# Changes to a minibinder against a Borreliaceae adenylyltransferase

The target was a probable nicotinate-nucleotide adenylyltransferase from Borreliaceae, and the starting design was a 63-residue helical minibinder. Every structure and effect on binding described here came from computation, not experiment.

Target: MRIAILGGTYNPVHIGHIFLAKEIEYLLNIDRVIFIPTCNPAHKLIDENVSVSNRIDMLKLALENEDKMFIDDCDIINGGITYTVDTISCVKKKYKNDKLFLIIGDDLFQNFDSWKDPQSIVSSVELVVAHRIYKERLKSSFKHIYIDNKIIPISSSEIRNRIVNGLPVSYLLPFGVLKYIKDNNLYVKKVNV

Starting design: MTIEERLEILKVYIGKMDKDIVEDYVEDNKEFFSKPENKKLLYKFLEGYKSEYVKERVKEIVS

In silico complex, binder last:
């Protein structure tokens, strides 16, 4: 199988994530897109009211009707702070005979040489660069391919800010995700009373 | 945590598959990174990275 790896915080998952996954599926003829939520990115100094379980639940809702999209726990089971090379090693054990495509944005691509063990990464997977902020293709000495994907220019950070301020988000979120956010009181301003 | 410990975490996060973790981490620690001595060390740390987008975005957050 041809399998795309799409990592992220998904805090929350939004329509931009699903849109990119569908572009990847089409442009690379992908059989499965695996969403890999990060372990809790915030530690002792980050005020976090949204658990890893909450982010996974929102992903499940977003992918409920997507027959080629799946959630993978490789980053979560490693716990704490994990390197991408270790997450890929975990995924590769699950998909030993499959062709793996690691999807990264052009916003991070220029720094790929500073990642832990970048040569091991490109030896293990096809590195795929998606457009996020640049129209032109950036150059690198690491083996890679580009996709000519379309972009919905929204972010989880913008969505969180709108929710905190009571601003509209329903059209930015997959079906059921907004209801889950409300039912679990996620992304609310803390009240010090 | 020390500035050195916070920069080590930032180093790990820059090597993740999605930039959102970098921006979220810096935002959550922006009072700490905005102190002049810490901001100087943060900017020196960032000079080791090629991506102008990541550098400009981090600098924008900490003012």
């Amino acid at each position: 199988m041809r399998i795309a790896i799409l990592g992220g915080t998904y805090n929350p998952v939004h329509i931009g994530h699903i849109f990119l996954a569908k572009e990847i599926e089409y442009l690379l003829n992908i059989d499965r897109v695996i969403f890999i939520p990060t372990c809790n990115p915030a530690h002792k100094l980050i005020d976090e009211n949204v658990s890893v379980s909450n982010r996974i639940d929102m992903l499940k809702l977003a992918l409920e009707n997507e027959d080629k999209m799946f959630i993978d726990d490789c980053d979560i089971i490693n716990g704490g702070i994990t390197y991408t090379v270790d997450t890929i090693s975990c995924v590769k054990k699950k998909y030993k005979n499959d062709k793996l495509f690691l999807i990264i944005g052009d916003d991070l691509f220029q720094n790929f040489d500073s990642w832990k063990d970048p040569q091991s990464i490109v030896s293990s997977v096809e590195l795929v660069v998606a457009h996020r902020i640049y129209k032109e293709r950036l150059k690198s000495s690491f083996k890679h391919i580009y996709i000519d994907n379309k972009i919905i220019p929204i972010s989880s950070s913008e969505i969180r800010n709108r929710i905190v301020n009571g601003l509209p988000v329903s059209y930015l979120l997959p079906f059921g995700v907004l209801k889950y956010i409300k039912d679990n009181n996620l992304y609310v301003k803390k009240v010090n009373v | 945590m020390t500035i050195e410990e916070r920069l080590e975490i930032l180093k790990v996060y820059i090597g993740k598959m999605d930039k959102d973790i970098v921006e979220d981490y810096v935002e959550d620690n922006k009072e700490f990174f905005s102190k002049p001595e810490n901001k100087k060390l943060l900017y020196k740390f960032l000079e080791g990275y090629k991506s102008e987008y990541v550098k400009e975005r981090v600098k924008e957050i900490v003012s």

The binder's first helix lay against target P41, I81 and Y83. In the following loop, M17 nestled against target G7, T84 and L102, while K16 and D18 formed salt bridges with target D75 and R132. Helix 2 reached target R160, and binder residues 49–53 met the target around D107 and N111.

## 1. I14R/Y49E

With I14R/Y49E, predicted affinity was lowered relative to the starting design. I14 had hydrogen-bonded through its backbone to target W115, and Y49 had rested against target N111 and S114. Both positions became charged, but the mutant could not be placed reliably, leaving the cause unclear.

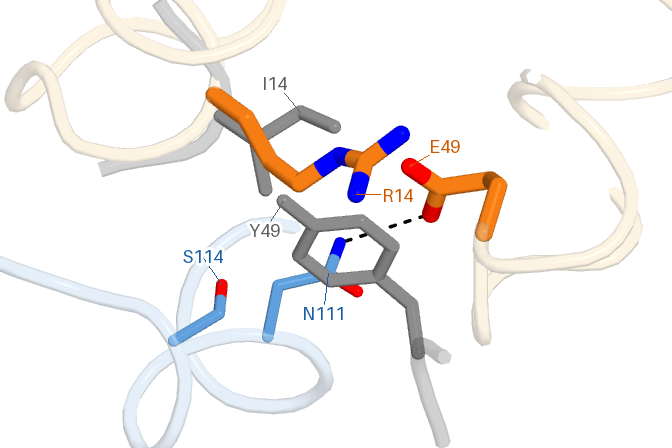
I14R/Y49E near target N111 and S114, with old side chains gray, new ones orange and target residues blue. In every panel, a dashed line is a polar contact in that particular model; some don't hold up in repeat predictions, and the text doesn't count them.

## 2. V12F/D24A

For V12F/D24A, the computed strength of binding shrank sharply, and no dependable pose emerged. Phenylalanine may have crowded target I81 and Y83, where valine had fitted, while alanine could not keep D24's salt bridge to target R160.

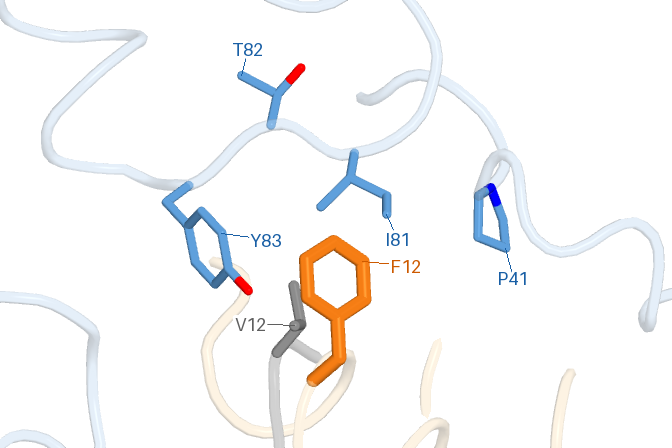
V12F beside target P41, I81, T82 and Y83.

## 3. K16E/K50W

The K16E/K50W mutant seemed, in the model, to bind far less strongly, and its placement was uncertain. The lysines had paired with target D75 and D113, respectively. Neither replacement could supply that positive charge, and glutamate might have repelled D75.

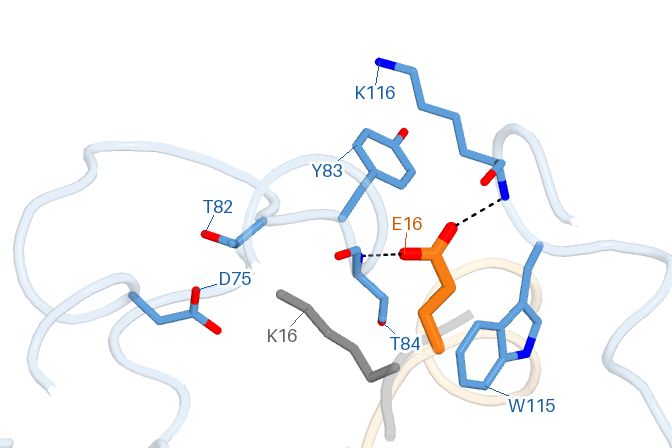
K16E among target D75, T82, Y83, T84, W115 and K116.

## 4. V12D/I21L

Owing to V12D/I21L, the modelled complex weakened and lacked a trustworthy pose. Aspartate probably suited the hydrophobic surface of target I81 and Y83 poorly, though leucine might also have disturbed I21's fit against target T9.

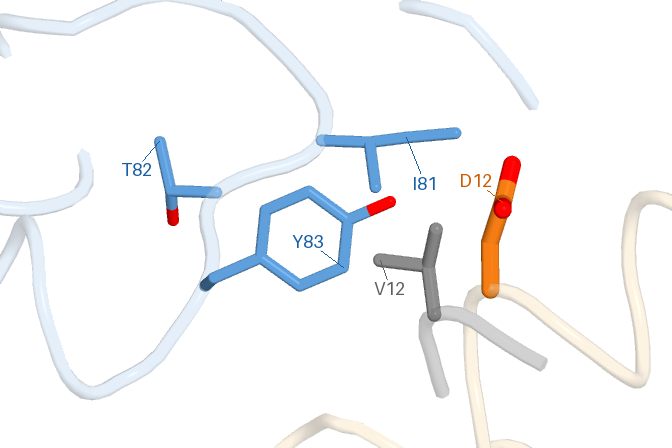
V12D beside target I81, T82 and Y83.

## 5. D20R

With D20R alone, predicted affinity was greatly lowered. D20 had only grazed target T9 and S156, and the mutant's pose was unresolved, so contacts explained little. Repulsion from target R132 and R160 was plausible.

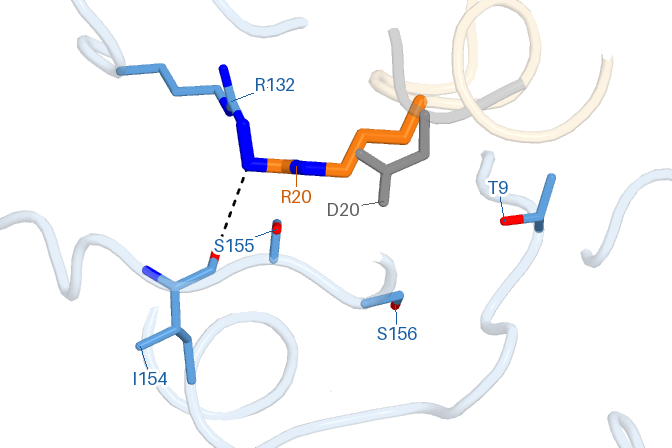
D20R near target T9, R132, I154, S155 and S156.

## 6. K16H/S51Q

For K16H/S51Q, computed binding strength fell, with no reliable placement. Histidine, shorter and mostly neutral, probably could not reproduce K16's bonds to target D75 and T82. Glutamine added bulk where S51 had hydrogen-bonded to target N111 and the backbone of D107.

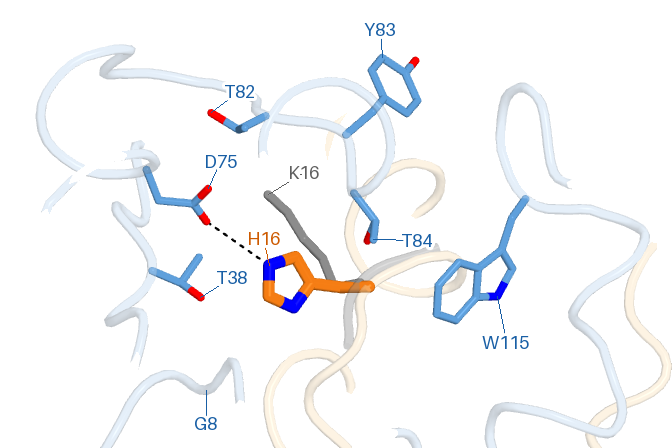
K16H surrounded by target G8, T38, D75, T82, Y83, T84 and W115.

## 7. K19M

K19M was predicted to bind far more strongly than the starting design and became the best design so far. Methionine touched target D107 and L108, as lysine had, while binder M1 lost contact with target L45. The contacts did not explain the gain; perhaps an uncharged chain was easier to bury beside L108.

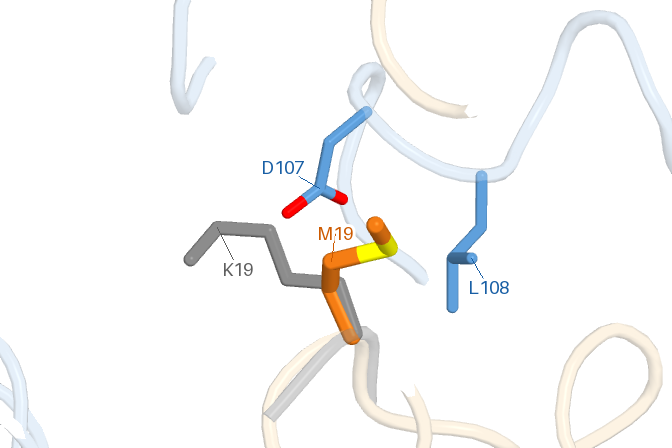
K19M against target D107 and L108.

## 8. K50M/V54S

Owing to K50M/V54S, the modelled complex weakened greatly relative to the K19M design. M50 merely brushed target N111, losing K50's backbone hydrogen bond there and its salt bridge to target D113. S54, like valine, made only faint contact. Binder Y49 gained a backbone bond to N111, but Y53 left target D107.

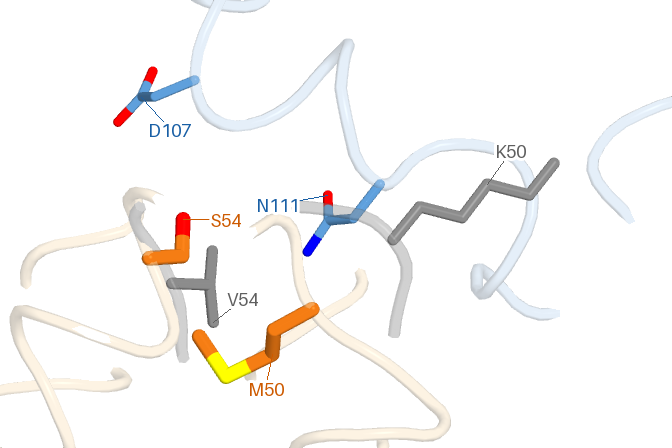
K50M/V54S near target D107 and N111, with the old binder laid onto the new pose.

## 9. Y13P/E52M

With Y13P/E52M, predicted affinity dropped steeply, and the pose was undetermined. Y13 had covered target P41 and hydrogen-bonded to N40, whereas E52 had scarcely reached target Q110. Proline removed the aromatic ring and may have distorted helix 1.

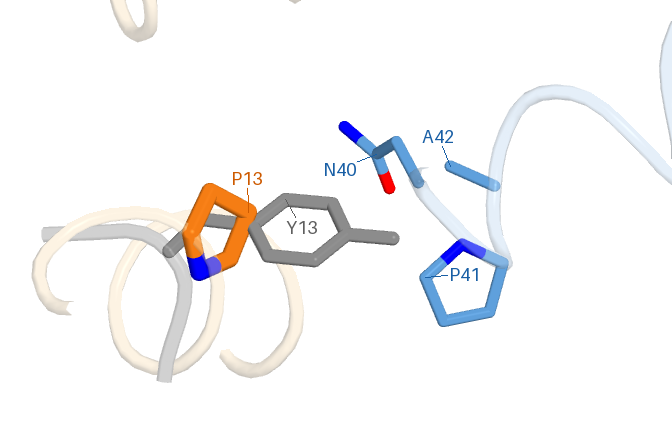
Y13P beside target N40, P41 and A42.

## 10. I9L/D28Y

For I9L/D28Y, computed binding strength grew, and both changes were carried forward. L9 settled against target I81, where isoleucine had lacked steady contact in the K19M design. Y28 gave up aspartate's hydrogen bond to the target I46 backbone but extended its contact along K44–I46 to D47. Either added contact could have helped.

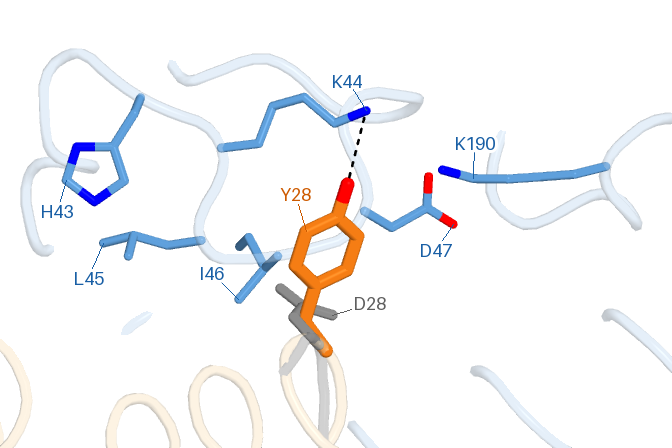
D28Y along target H43–D47, with K190.

## 11. D20E/Y28N

D20E/Y28N appeared, by computation, to bind about as strongly as the best design so far and was not kept. E20 exchanged a salt bridge with target R132 for hydrogen bonds to the backbone of S156 and S157. N28 retained only target L45, and binder D18 also lost its bridge to R132. Gains and losses may have cancelled.

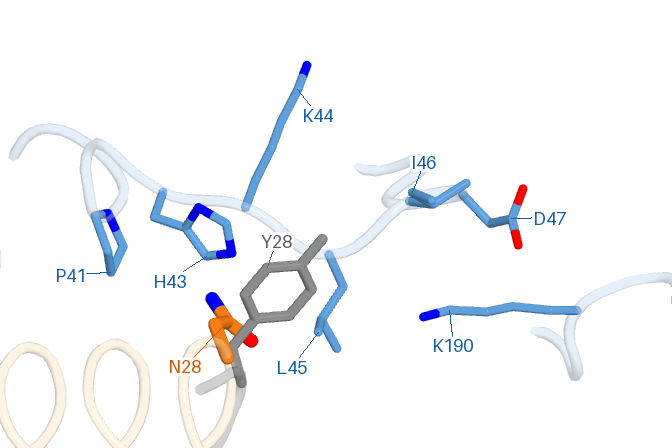
Y28N near target P41, H43–D47 and K190.

## 12. V12G/Y53G

Owing to V12G/Y53G, the predicted complex weakened severely and had no credible pose. Glycines removed the side chains lying against target I81 and Y83 (from V12) and D107 and I133 (from Y53), and may also have loosened both helices.

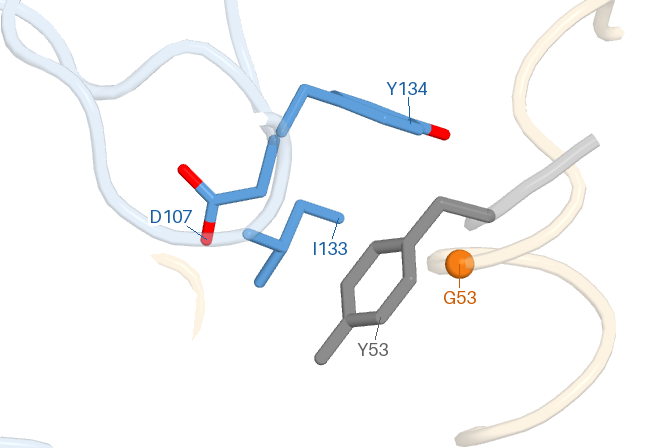
Y53G near target D107, I133 and Y134.

## 13. Y28N/V54Q

With Y28N/V54Q, predicted affinity was raised, giving a new best design so far. Where valine had made only glancing contact, Q54 hydrogen-bonded to target N111 and the D107 backbone. N28 kept only target I46. Elsewhere, binder D20 gained bonds to target T9 and R160, while D18 lost target R132 and M19 lost L108. Glutamine's reach plausibly helped, though it was never tested alone.

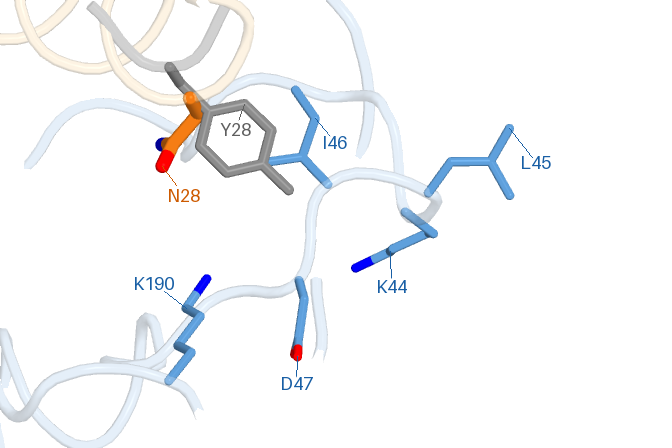
Y28N beside target K44–D47 and K190.

## 14. D18E/Y49R

For D18E/Y49R, computed binding strength shrank markedly, leaving no convincing pose. D18 had sat against target G8 and hydrogen-bonded to the T9 backbone, where glutamate may have been too long. Arginine also removed Y49's ring from target N111 and S114.

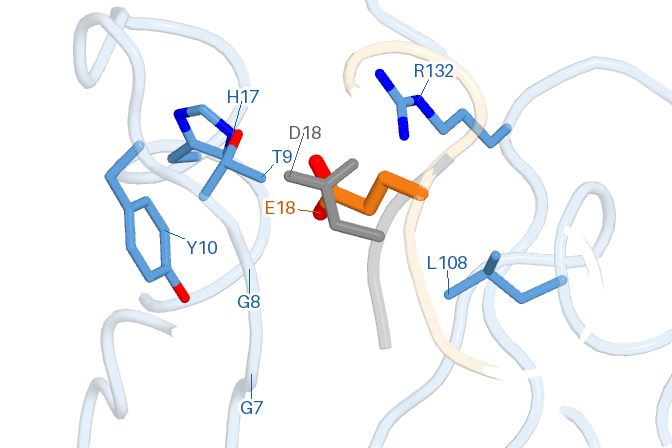
D18E among target G7–Y10, H17, L108 and R132.

## 15. K16E/E23D

K16E/E23D was predicted to bind far less strongly than the best design so far. E16 lost the bonds to target D75 and T82, while D23 lost glutamate's faint contact with target S157. Binder Y13 shifted off target P41, and G15 and D20 lost hydrogen bonds to target T84 and T9. Charge reversal near D75 was the likelier cause.

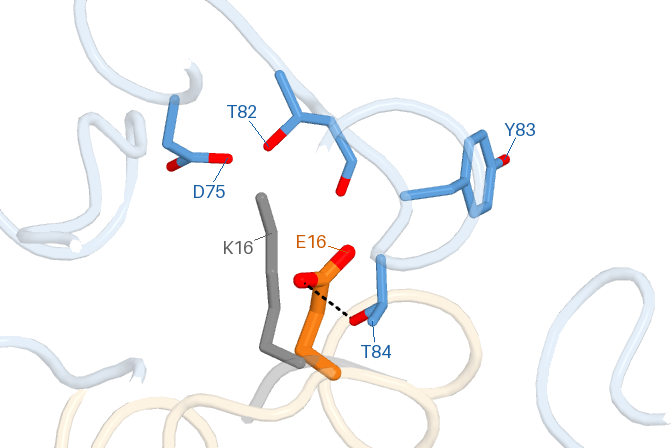
K16E near target D75, T82, Y83 and T84.

## The final design and what the target wants

The best design overall came from mutant 13 and carried I9L/K19M/D28N/V54Q relative to the start. It was predicted to bind far more strongly, with a confidently modelled interface.

Final design: MTIEERLELLKVYIGKMDMDIVEDYVENNKEFFSKPENKKLLYKFLEGYKSEYQKERVKEIVS

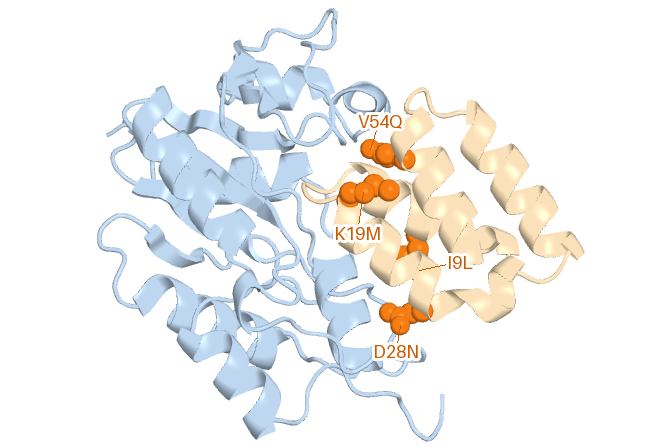
The whole final complex, with the target pale blue, the binder pale orange and side chains differing from the start as orange spheres.

The predictions favored lysines at binder positions 16 and 50 facing target D75 and D113, and acids at 20 and 24 near target R160. They favored aliphatic L9 and V12 against target I81, methionine at 19, short D18 beside target G8, and aromatic Y13, Y49 and Y53 against target P41, N111 and I133, respectively. M17, never varied, stayed against target G7, T84 and L102. Position 54 appeared to suit a long polar side chain reaching target D107 and N111, while position 28 tolerated several kinds.

The predictions disfavored arginine at 20 and mutants that removed the paired lysines, replaced V12 or put glycine or proline into the contacting helices. Only K19M and D20R were tested alone, so the other preferences remained inferences.